# A nanobody against a Roadblock/LAMTOR2 domain protein

The target was a Roadblock/LAMTOR2 domain-containing protein from Roseovarius, and the sequence shown may be only one domain of it. The binder was a nanobody. Structures and outcomes alike came from computation; none of it was measured at the bench.

Target sequence: MNIAEYLDQMRRDIPDCSLVSFGDLRTGLSLRASAADPLRQDQLEEILQHAAFTFSVSDALAATGETETADQQSAIVARPQGVLIFVRSPDEPSDVICCLCRDATAETRVVNGANKLFHGMAGGS

Starting nanobody: EVQLQASGGGFVQPGGSLRLSCAASGSISSLDMVGWFRQAPGKEREFVSAIRVSGSSTSYYADSVKGRFTISRDNSKNTVYLQMNSLRAEDTATYYCAPIEIRPGSAVLLYWGQGTQVTVSS

A model of the two together, with the target as the first chain:
Amino acid sequence: MNIAEYLDQMRRDIPDCSLVSFGDLRTGLSLRASAADPLRQDQLEEILQHAAFTFSVSDALAATGETETADQQSAIVARPQGVLIFVRSPDEPSDVICCLCRDATAETRVVNGANKLFHGMAGGS
Amino acid sequence: EVQLQASGGGFVQPGGSLRLSCAASGSISSLDMVGWFRQAPGKEREFVSAIRVSGSSTSYYADSVKGRFTISRDNSKNTVYLQMNSLRAEDTATYYCAPIEIRPGSAVLLYWGQGTQVTVSS
Repeated sequence: MNIAEYLDQMRRDIPDCSLVSFGDLRTGLSLRASAADPLRQDQLEEILQHAAFTFSVSDALAATGETETADQQSAIVARPQGVLIFVRSPDEPSDVICCLCRDATAETRVVNGANKLFHGMAGGS
Repeated sequence: EVQLQASGGGFVQPGGSLRLSCAASGSISSLDMVGWFRQAPGKEREFVSAIRVSGSSTSYYADSVKGRFTISRDNSKNTVYLQMNSLRAEDTATYYCAPIEIRPGSAVLLYWGQGTQVTVSS
């Protein structure tokens, strides 16, 4: 199953999820996306900018000792009309999955789906 | 679920001061942290400041506001304040407050409700 097909399957498997995208935090490029409503490339890149910002806040707070782990993998931005859920790869932290879901109950499914993709890309280990 | 509402914005001249308030609908000490964020027209949202509201009070500031802004809390009033001094035109933005929840392996930024407009202009 290629990445585009996997993102489609992931979006359909997560209840009330309207977007799953894969991108690169360092370059700011969205590389693949599955969306219930088509999005322009600049809209996908704005979501990626939100991910980068949210992880930068998470990393800054972790550096002060506010969290016990330095490898924060997920982050959530709650908005009035849904939540953005971000998961970055522990092996390649520039790789990120961004999801738009109705609420944060989707977090576990998003994290699990993203990690399956990342492990498959790393050769299965 | 505790809701947060930002208020206290207004018009101010460069070099002036304003104090913003972030009022909670319930006990603010039930949250982990409260953060201030801002978004200027045509610009991306940015982190301004955060404070721990449970346990000891630890404060965080973006470099662009450090030394000019002070975040504080009054848990008996369920309110977090942002004292903004030495205001500049580039501080013009809509300011939002939101809970920040730190968990093992993740951070949750919760953006709630309307912001309050701060306009710094001569």

## The site and the first reference

The site combined helices with an exposed strand. The helices offered a largely nonpolar surface, including target residues F53, V57 and L61, with the acidic E66 and E107 nearby. The strand ran from S74 to R79.

In the starting model, the binder's CDR3 lay along that strand, and its residues 107, 109 and 111 shared backbone hydrogen bonds with target residues S74, I76 and A78. Framework residues F37 and F47 sat against the helices. Binder R52, in CDR2, and R103, in CDR3, formed salt bridges with target E66 and E107. This nanobody was the first reference, and each variant was compared with the reference of its moment.

## I to P at 102, L to I at 110

Both edits fell in CDR3. I102 packed against target L61 and T67, and L110 against target A78. The variant was predicted to be neutral, so the reference stayed. P102 and I110 kept only marginal contact with the target, and A107 lost its backbone bond to S74. Perhaps neither original side chain contributed much.

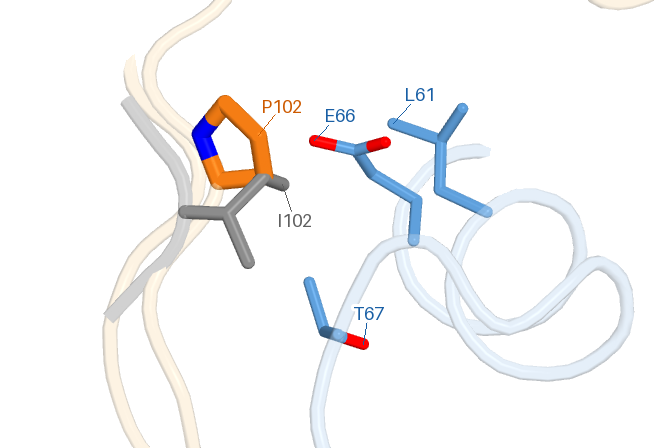
I to P at position 102, near target residues L61, E66 and T67, with the old side chain gray, the new one orange and the target's residues blue. The close-ups each come from a single predicted structure, whose polar contacts are dashed; only those that persist from model to model count as bonds in the text.

## A to L at 107, Y to F at 111

A107 touched target S58 and paired with S74 and I76 through its backbone; Y111 packed on V77 and paired with A78. The modelled interaction became much stronger, and both edits entered the reference. L107 kept its contacts and added a backbone hydrogen bond to Q72, while F111 kept its pairing but lost V77. The larger nonpolar side chain at 107 may have helped, though the two edits were not separated.

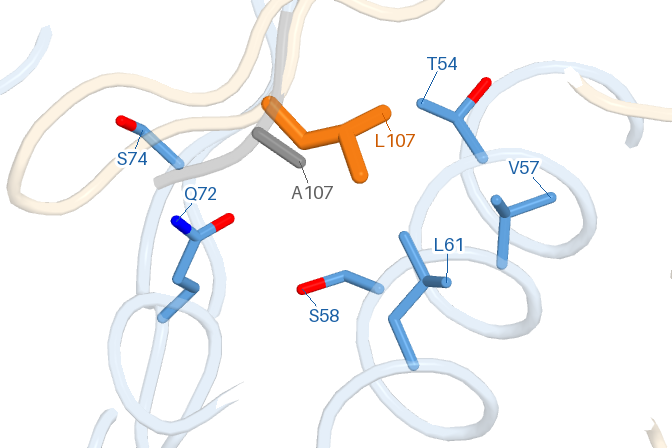
A to L at position 107, near target residues T54, V57, S58, L61, Q72 and S74.

## L to K at 107, L to M at 109

L107 now sat by target S58, while L109 packed on F53, T54 and V57 and paired with I76 and A78. Together, these edits were predicted to be strongly deleterious, and the reference held. The model gave no reliable placement, so new contacts could not be read. A likely contributor was the positive charge of K107 beside a largely nonpolar surface.

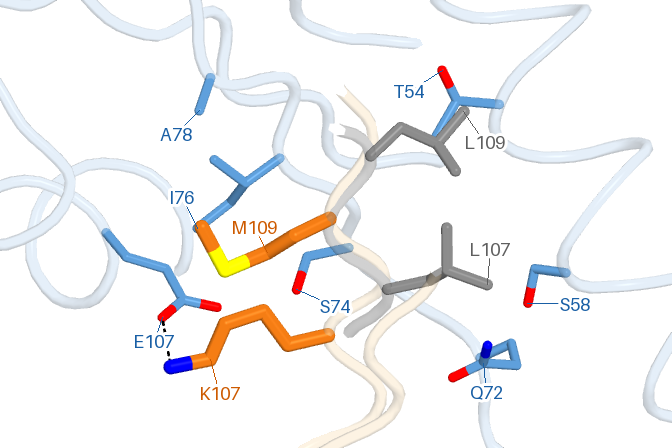
L to K at position 107 and L to M at position 109, near target residues T54, S58, Q72, S74, I76, A78 and E107.

## I to V at 102, S to T at 106

I102 packed on target E66 and T69. S106 touched S74 and hydrogen-bonded to Q72 and E107. The modelled interface improved, and both edits were carried forward. V102 kept T69 but not E66; T106 kept its earlier contacts, gained a hydrogen bond to S74 and reached A75 and I76. Threonine's extra methyl group plausibly helped, although V102 came with it.

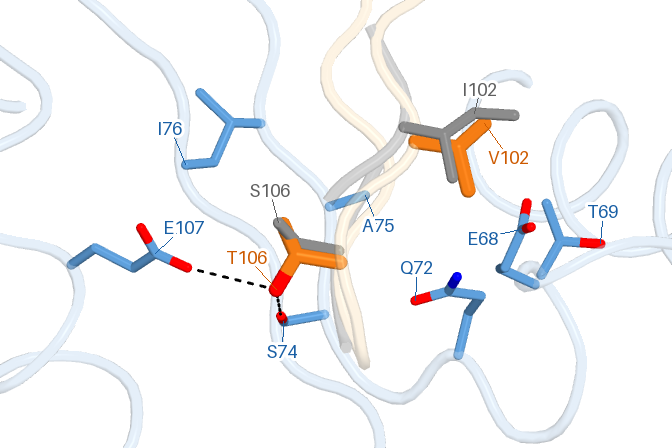
S to T at position 106 and I to V at position 102, near target residues E68, T69, Q72, S74, A75, I76 and E107.

## V to I at 102, G to S at 105, L to P at 109, F to R at 111

V102 met target T69, and G105 made backbone hydrogen bonds with Q72, Q73 and S74. L109 packed on F53 and T54 and paired with I76 and A78; F111 paired with A78 and touched P80. Binding was predicted to be severely impaired, so none of the four was kept. No trustworthy arrangement emerged. Proline lacks the backbone N–H that strands commonly use for pairing, which may have hurt at 109, but any of the edits could share the blame.

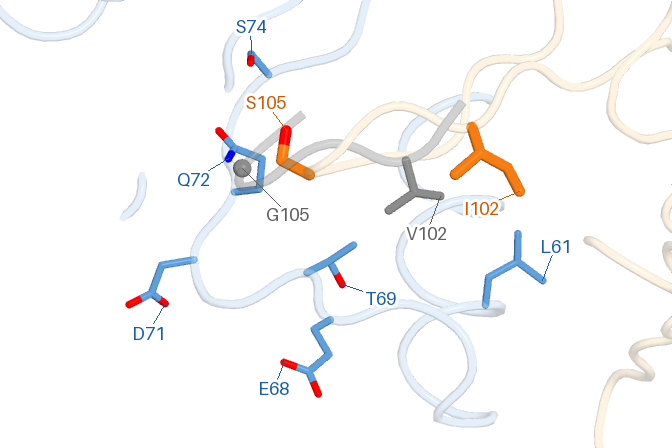
G to S at position 105 and V to I at position 102, near target residues L61, E68, T69, D71, Q72 and S74.

## A to I at 50, R to I at 52, V to L at 108, F to V at 111

In CDR2, A50 grazed target L61 and R52 held a salt bridge with E68. In CDR3, V108 packed on I76, and F111 paired with A78 and touched P80. The variant was predicted to be strongly deleterious, leaving the reference unchanged. I50 packed on L61, I52 on E66, L108 still on I76, and V111 on A78 and R79. Swapping R52 for an uncharged residue removed the salt bridge, a possible cause among four edits.

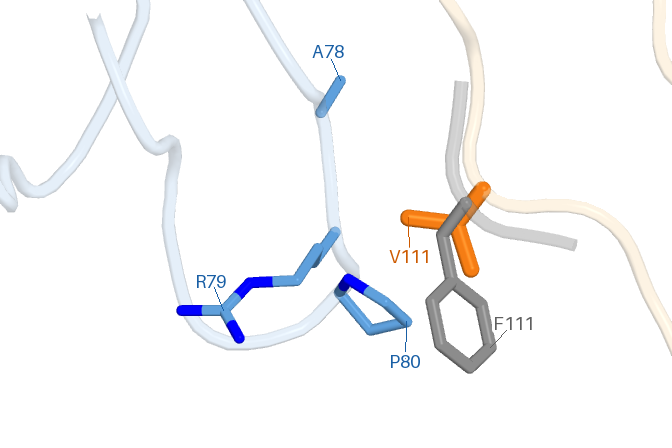
F to V at position 111, near target residues A78, R79 and P80.

## V to L at 108, L to I at 110

V108 packed on target I76, while L110 only grazed A78. The modelled interaction grew weaker, and the reference remained. Contacts at the edited positions did not explain this: L108 kept I76, and I110 actually packed on A78. Elsewhere, however, R52 lost its salt bridge with E68, V102 lost T69 and T106 lost A75, so the cost may have been indirect.

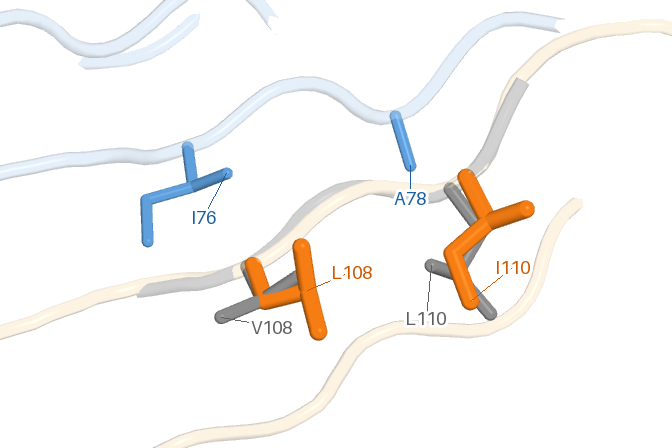
V to L at position 108 and L to I at position 110, near target residues I76 and A78.

## I to N at 100, V to F at 102, L to Y at 109, F to L at 111

I100 lay at the edge of target V57 and L61, and V102 packed on T69. L109 packed on F53 and T54, and F111 on P80; both also paired with the strand. The modelled interface deteriorated sharply, and the edits were dropped. F102 gained S58, L61, A62 and Q72, and Y109 hydrogen-bonded to H50 and T54, but Y109 lost F53 and T106 lost A75 and I76. The bulkier side chains may have disturbed their neighbors.

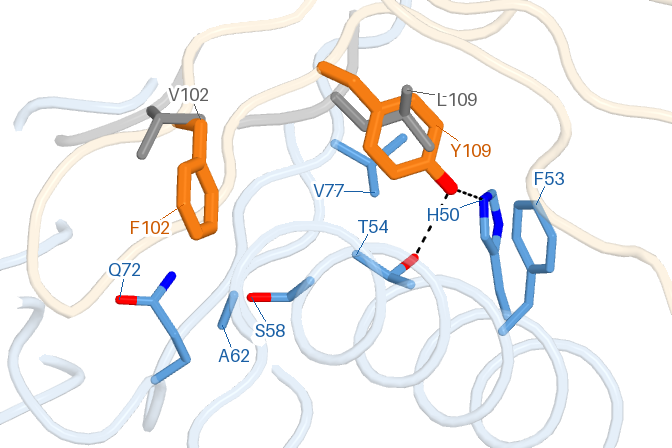
L to Y at position 109 and V to F at position 102, near target residues H50, F53, T54, S58, A62, Q72 and V77.

## L to F at 107, L to D at 110

L107 packed on target V57 and S58 and paired with S74 and I76; L110 barely met A78. The pair was predicted to be about neutral, so the reference stood. F107 also reached T54 and L61, while D110 remained marginal. The broader aromatic contact may have offset losses elsewhere, including the R52 salt bridge with E68.

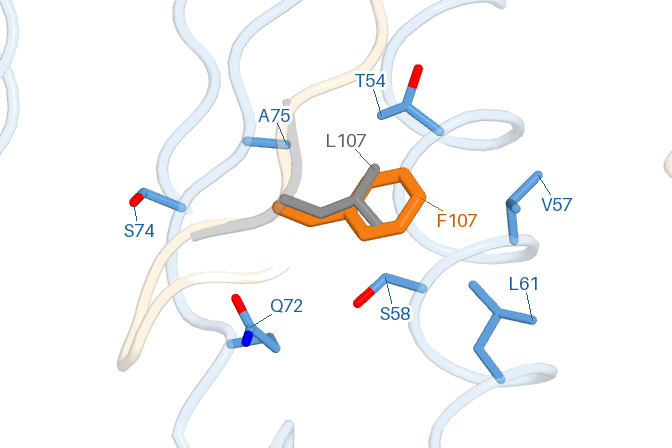
L to F at position 107, near target residues T54, V57, S58, L61, Q72, S74 and A75.

## M to L at 33, V to I at 108, L to Y at 110, F to Y at 111

M33, in CDR1, packed on target L61, V108 on I76 and F111 on P80, while L110 grazed A78. This variant was predicted to be beneficial, and all four edits joined the reference. L33 had no steady target contact and I108 kept I76, but Y110 now packed on A78, and Y111 touched R79 as well as P80. The larger aromatic side chain at 110 may have contributed; no edit was isolated.

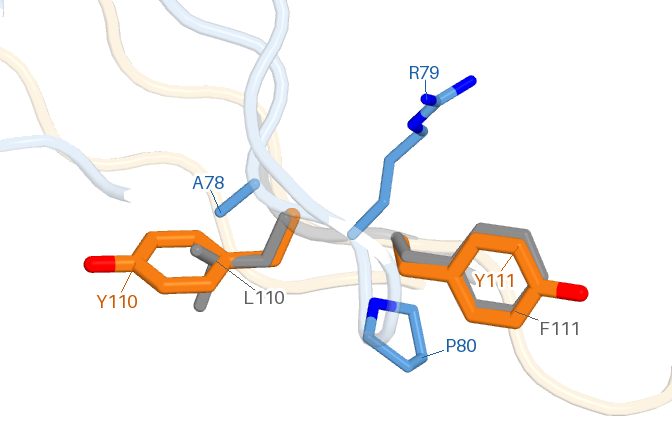
F to Y at position 111 and L to Y at position 110, near target residues A78, R79 and P80.

## L to A at 107, I to T at 108, L to M at 109, Y to H at 110

L107 packed on target V57 and S58, I108 on I76, L109 on F53 and Y110 on A78. The combination was predicted to be neutral, and nothing was carried forward. A107 lost V57 and its pairing with S74, whereas M109 added T54 and V57 to F53; T108 and H110 kept their contacts. Methionine's nonpolar reach may have compensated for the smaller alanine.

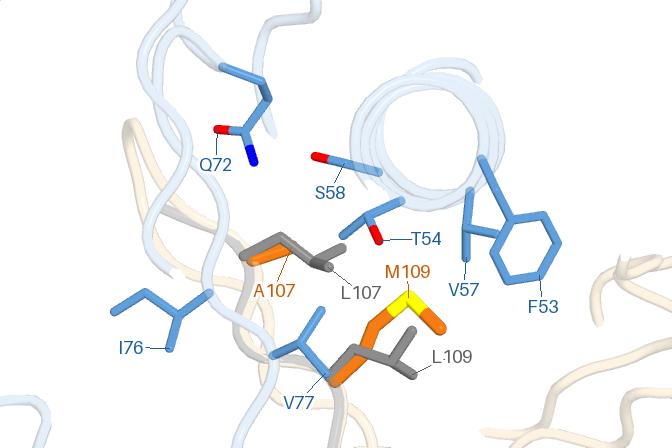
L to A at position 107 and L to M at position 109, near target residues F53, T54, V57, S58, Q72, I76 and V77.

## V to A at 102, G to D at 105, L to R at 109, Y to I at 110

V102 packed on target T69, L109 on F53 and Y110 on A78, while G105 bonded through its backbone to Q72, Q73 and S74. A large loss of binding was predicted, and the reference was retained. The model settled on no dependable pose. Placing a charged arginine where leucine had met F53 was one plausible problem, but not an isolated one.

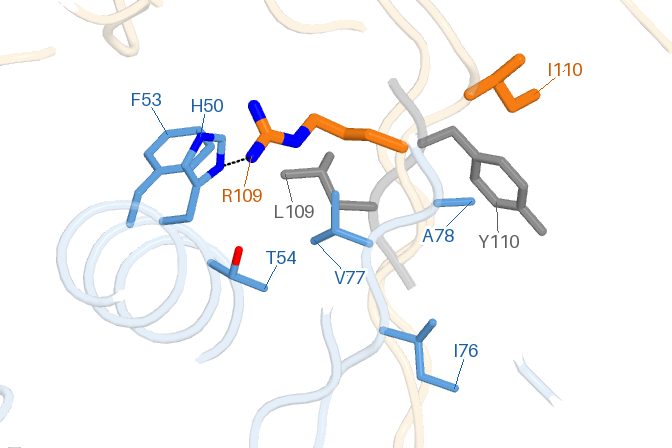
L to R at position 109 and Y to I at position 110, near target residues H50, F53, T54, I76, V77 and A78.

## L to R at 107, Y to I at 110

L107 packed on target V57 and S58 and paired with S74 and I76, and Y110 packed on A78. The variant was predicted to be strongly deleterious and was set aside. Again, its contacts could not be read with confidence. As with K107, a positive charge probably suited this nonpolar patch poorly, though I110 may also have mattered.

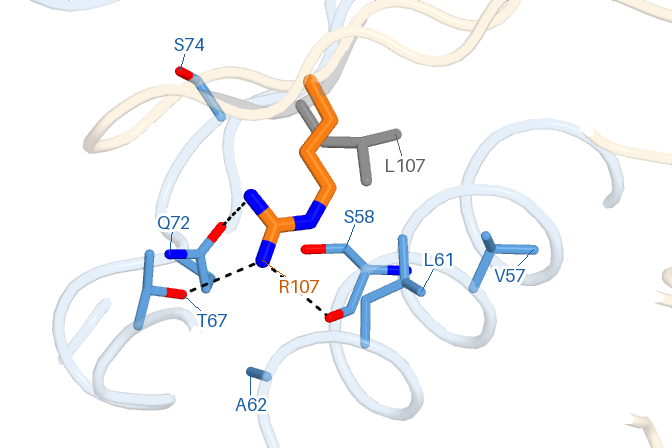
L to R at position 107, near target residues V57, S58, L61, A62, T67, Q72 and S74.

## G to V at 105, I to N at 108

G105 bonded through its backbone to target Q72, Q73 and S74, and I108 packed on I76. The modelled interaction weakened, so the reference was kept. V105 retained only a backbone bond to S74, and N108 merely skimmed I76. Polar asparagine was probably a poorer partner for that isoleucine, while the lost backbone bonds at 105 offered a second explanation.

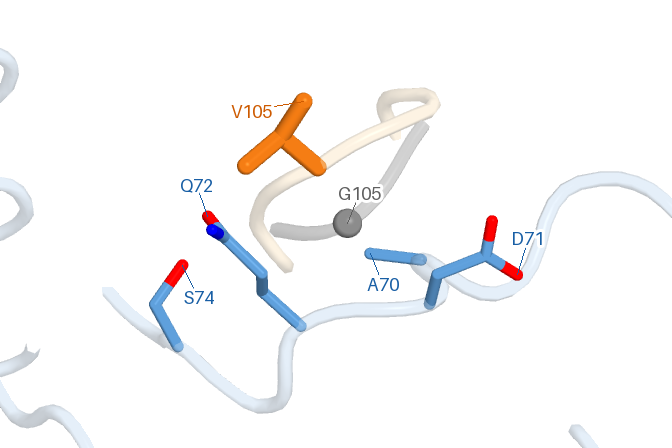
G to V at position 105, near target residues A70, D71, Q72 and S74.

## I to L at 28, V to G at 53

I28, in CDR1, and V53, in CDR2, had no steady contact with the target. The variant was predicted to be neutral, and the reference did not change. L28 and G53 also stayed clear of the target, which probably explains the small effect. Even so, R52 and Y60 lost their polar contacts with E66, while L109 gained V57.

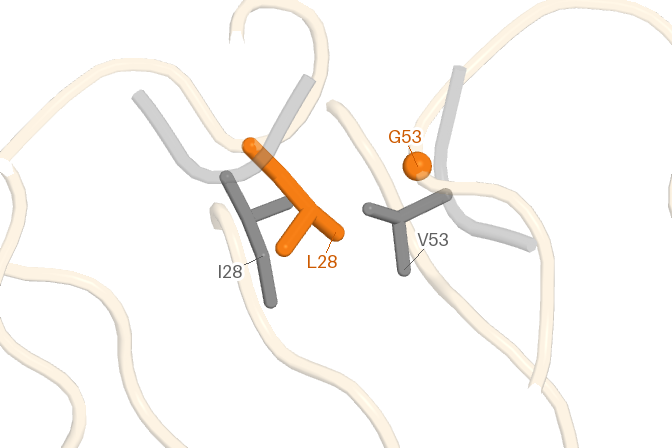
I to L at position 28 and V to G at position 53, with no target residue close enough to be drawn.

## R to K at 52, I to L at 108, Y to W at 110, Y to F at 111

R52 formed a salt bridge with target E66, I108 packed on I76, Y110 on A78, and Y111 on R79 and P80. Binding was predicted to be impaired, and the reference survived. K52 kept its positive charge but scarcely met E66; L108 and W110 held their contacts, and F111 lost R79. The weakened charge pairing may have contributed, though four edits changed together.

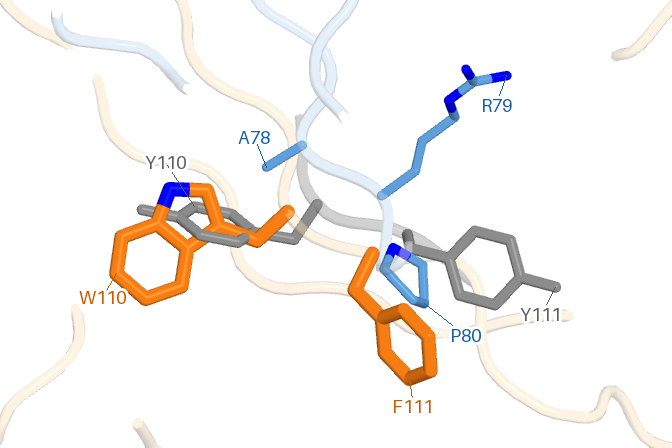
Y to F at position 111 and Y to W at position 110, near target residues A78, R79 and P80.

## The final design

The last reference was therefore the variant with L33, I108, Y110 and Y111, built on the earlier V102, T106 and L107. Its predicted improvement over the starting nanobody was large. Position 111 had returned to its original tyrosine.

Final nanobody: EVQLQASGGGFVQPGGSLRLSCAASGSISSLDLVGWFRQAPGKEREFVSAIRVSGSSTSYYADSVKGRFTISRDNSKNTVYLQMNSLRAEDTATYYCAPIEVRPGTLILYYWGQGTQVTVSS

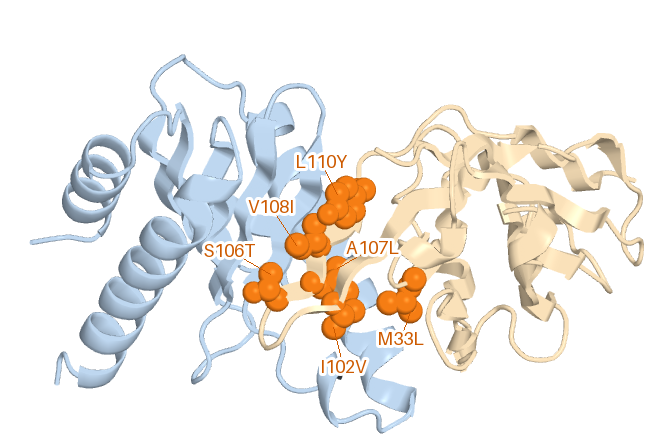
The whole final complex, with the target pale blue, the binder pale orange and the side chains that differ from the start as orange spheres.

## What this target wants from a binder

The predictions favor a CDR3 that pairs with the target strand from S74 to A78 and sets nonpolar side chains against the helices. At binder position 107, leucine was the favored choice; phenylalanine and alanine appeared in neutral variants, while lysine and arginine appeared in strongly deleterious ones. At 109, leucine suited the surface around target F53. Methionine was tolerated in one combination, but proline, arginine and tyrosine each appeared in a variant that fared far worse.

Position 108 favored a branched nonpolar residue, valine or isoleucine, against target I76. Leucine there featured in three losing variants, always with other edits. Glycine is the safest choice at 105, since serine, aspartate and valine all came with losses. Threonine at 106 and valine at 102 arrived together in an improvement, so their separate value is unknown.

At 111, tyrosine and phenylalanine both appeared in improved designs. Tyrosine at 110 is favored more tentatively, because aspartate and histidine also sat in neutral variants. Arginine at 52 is worth keeping opposite the target's acidic E66 and E68, although some neutral variants lost one of those salt bridges. Above all, the predictions advise against positive charge at 107 and against anything that might interrupt the backbone pairing along the strand.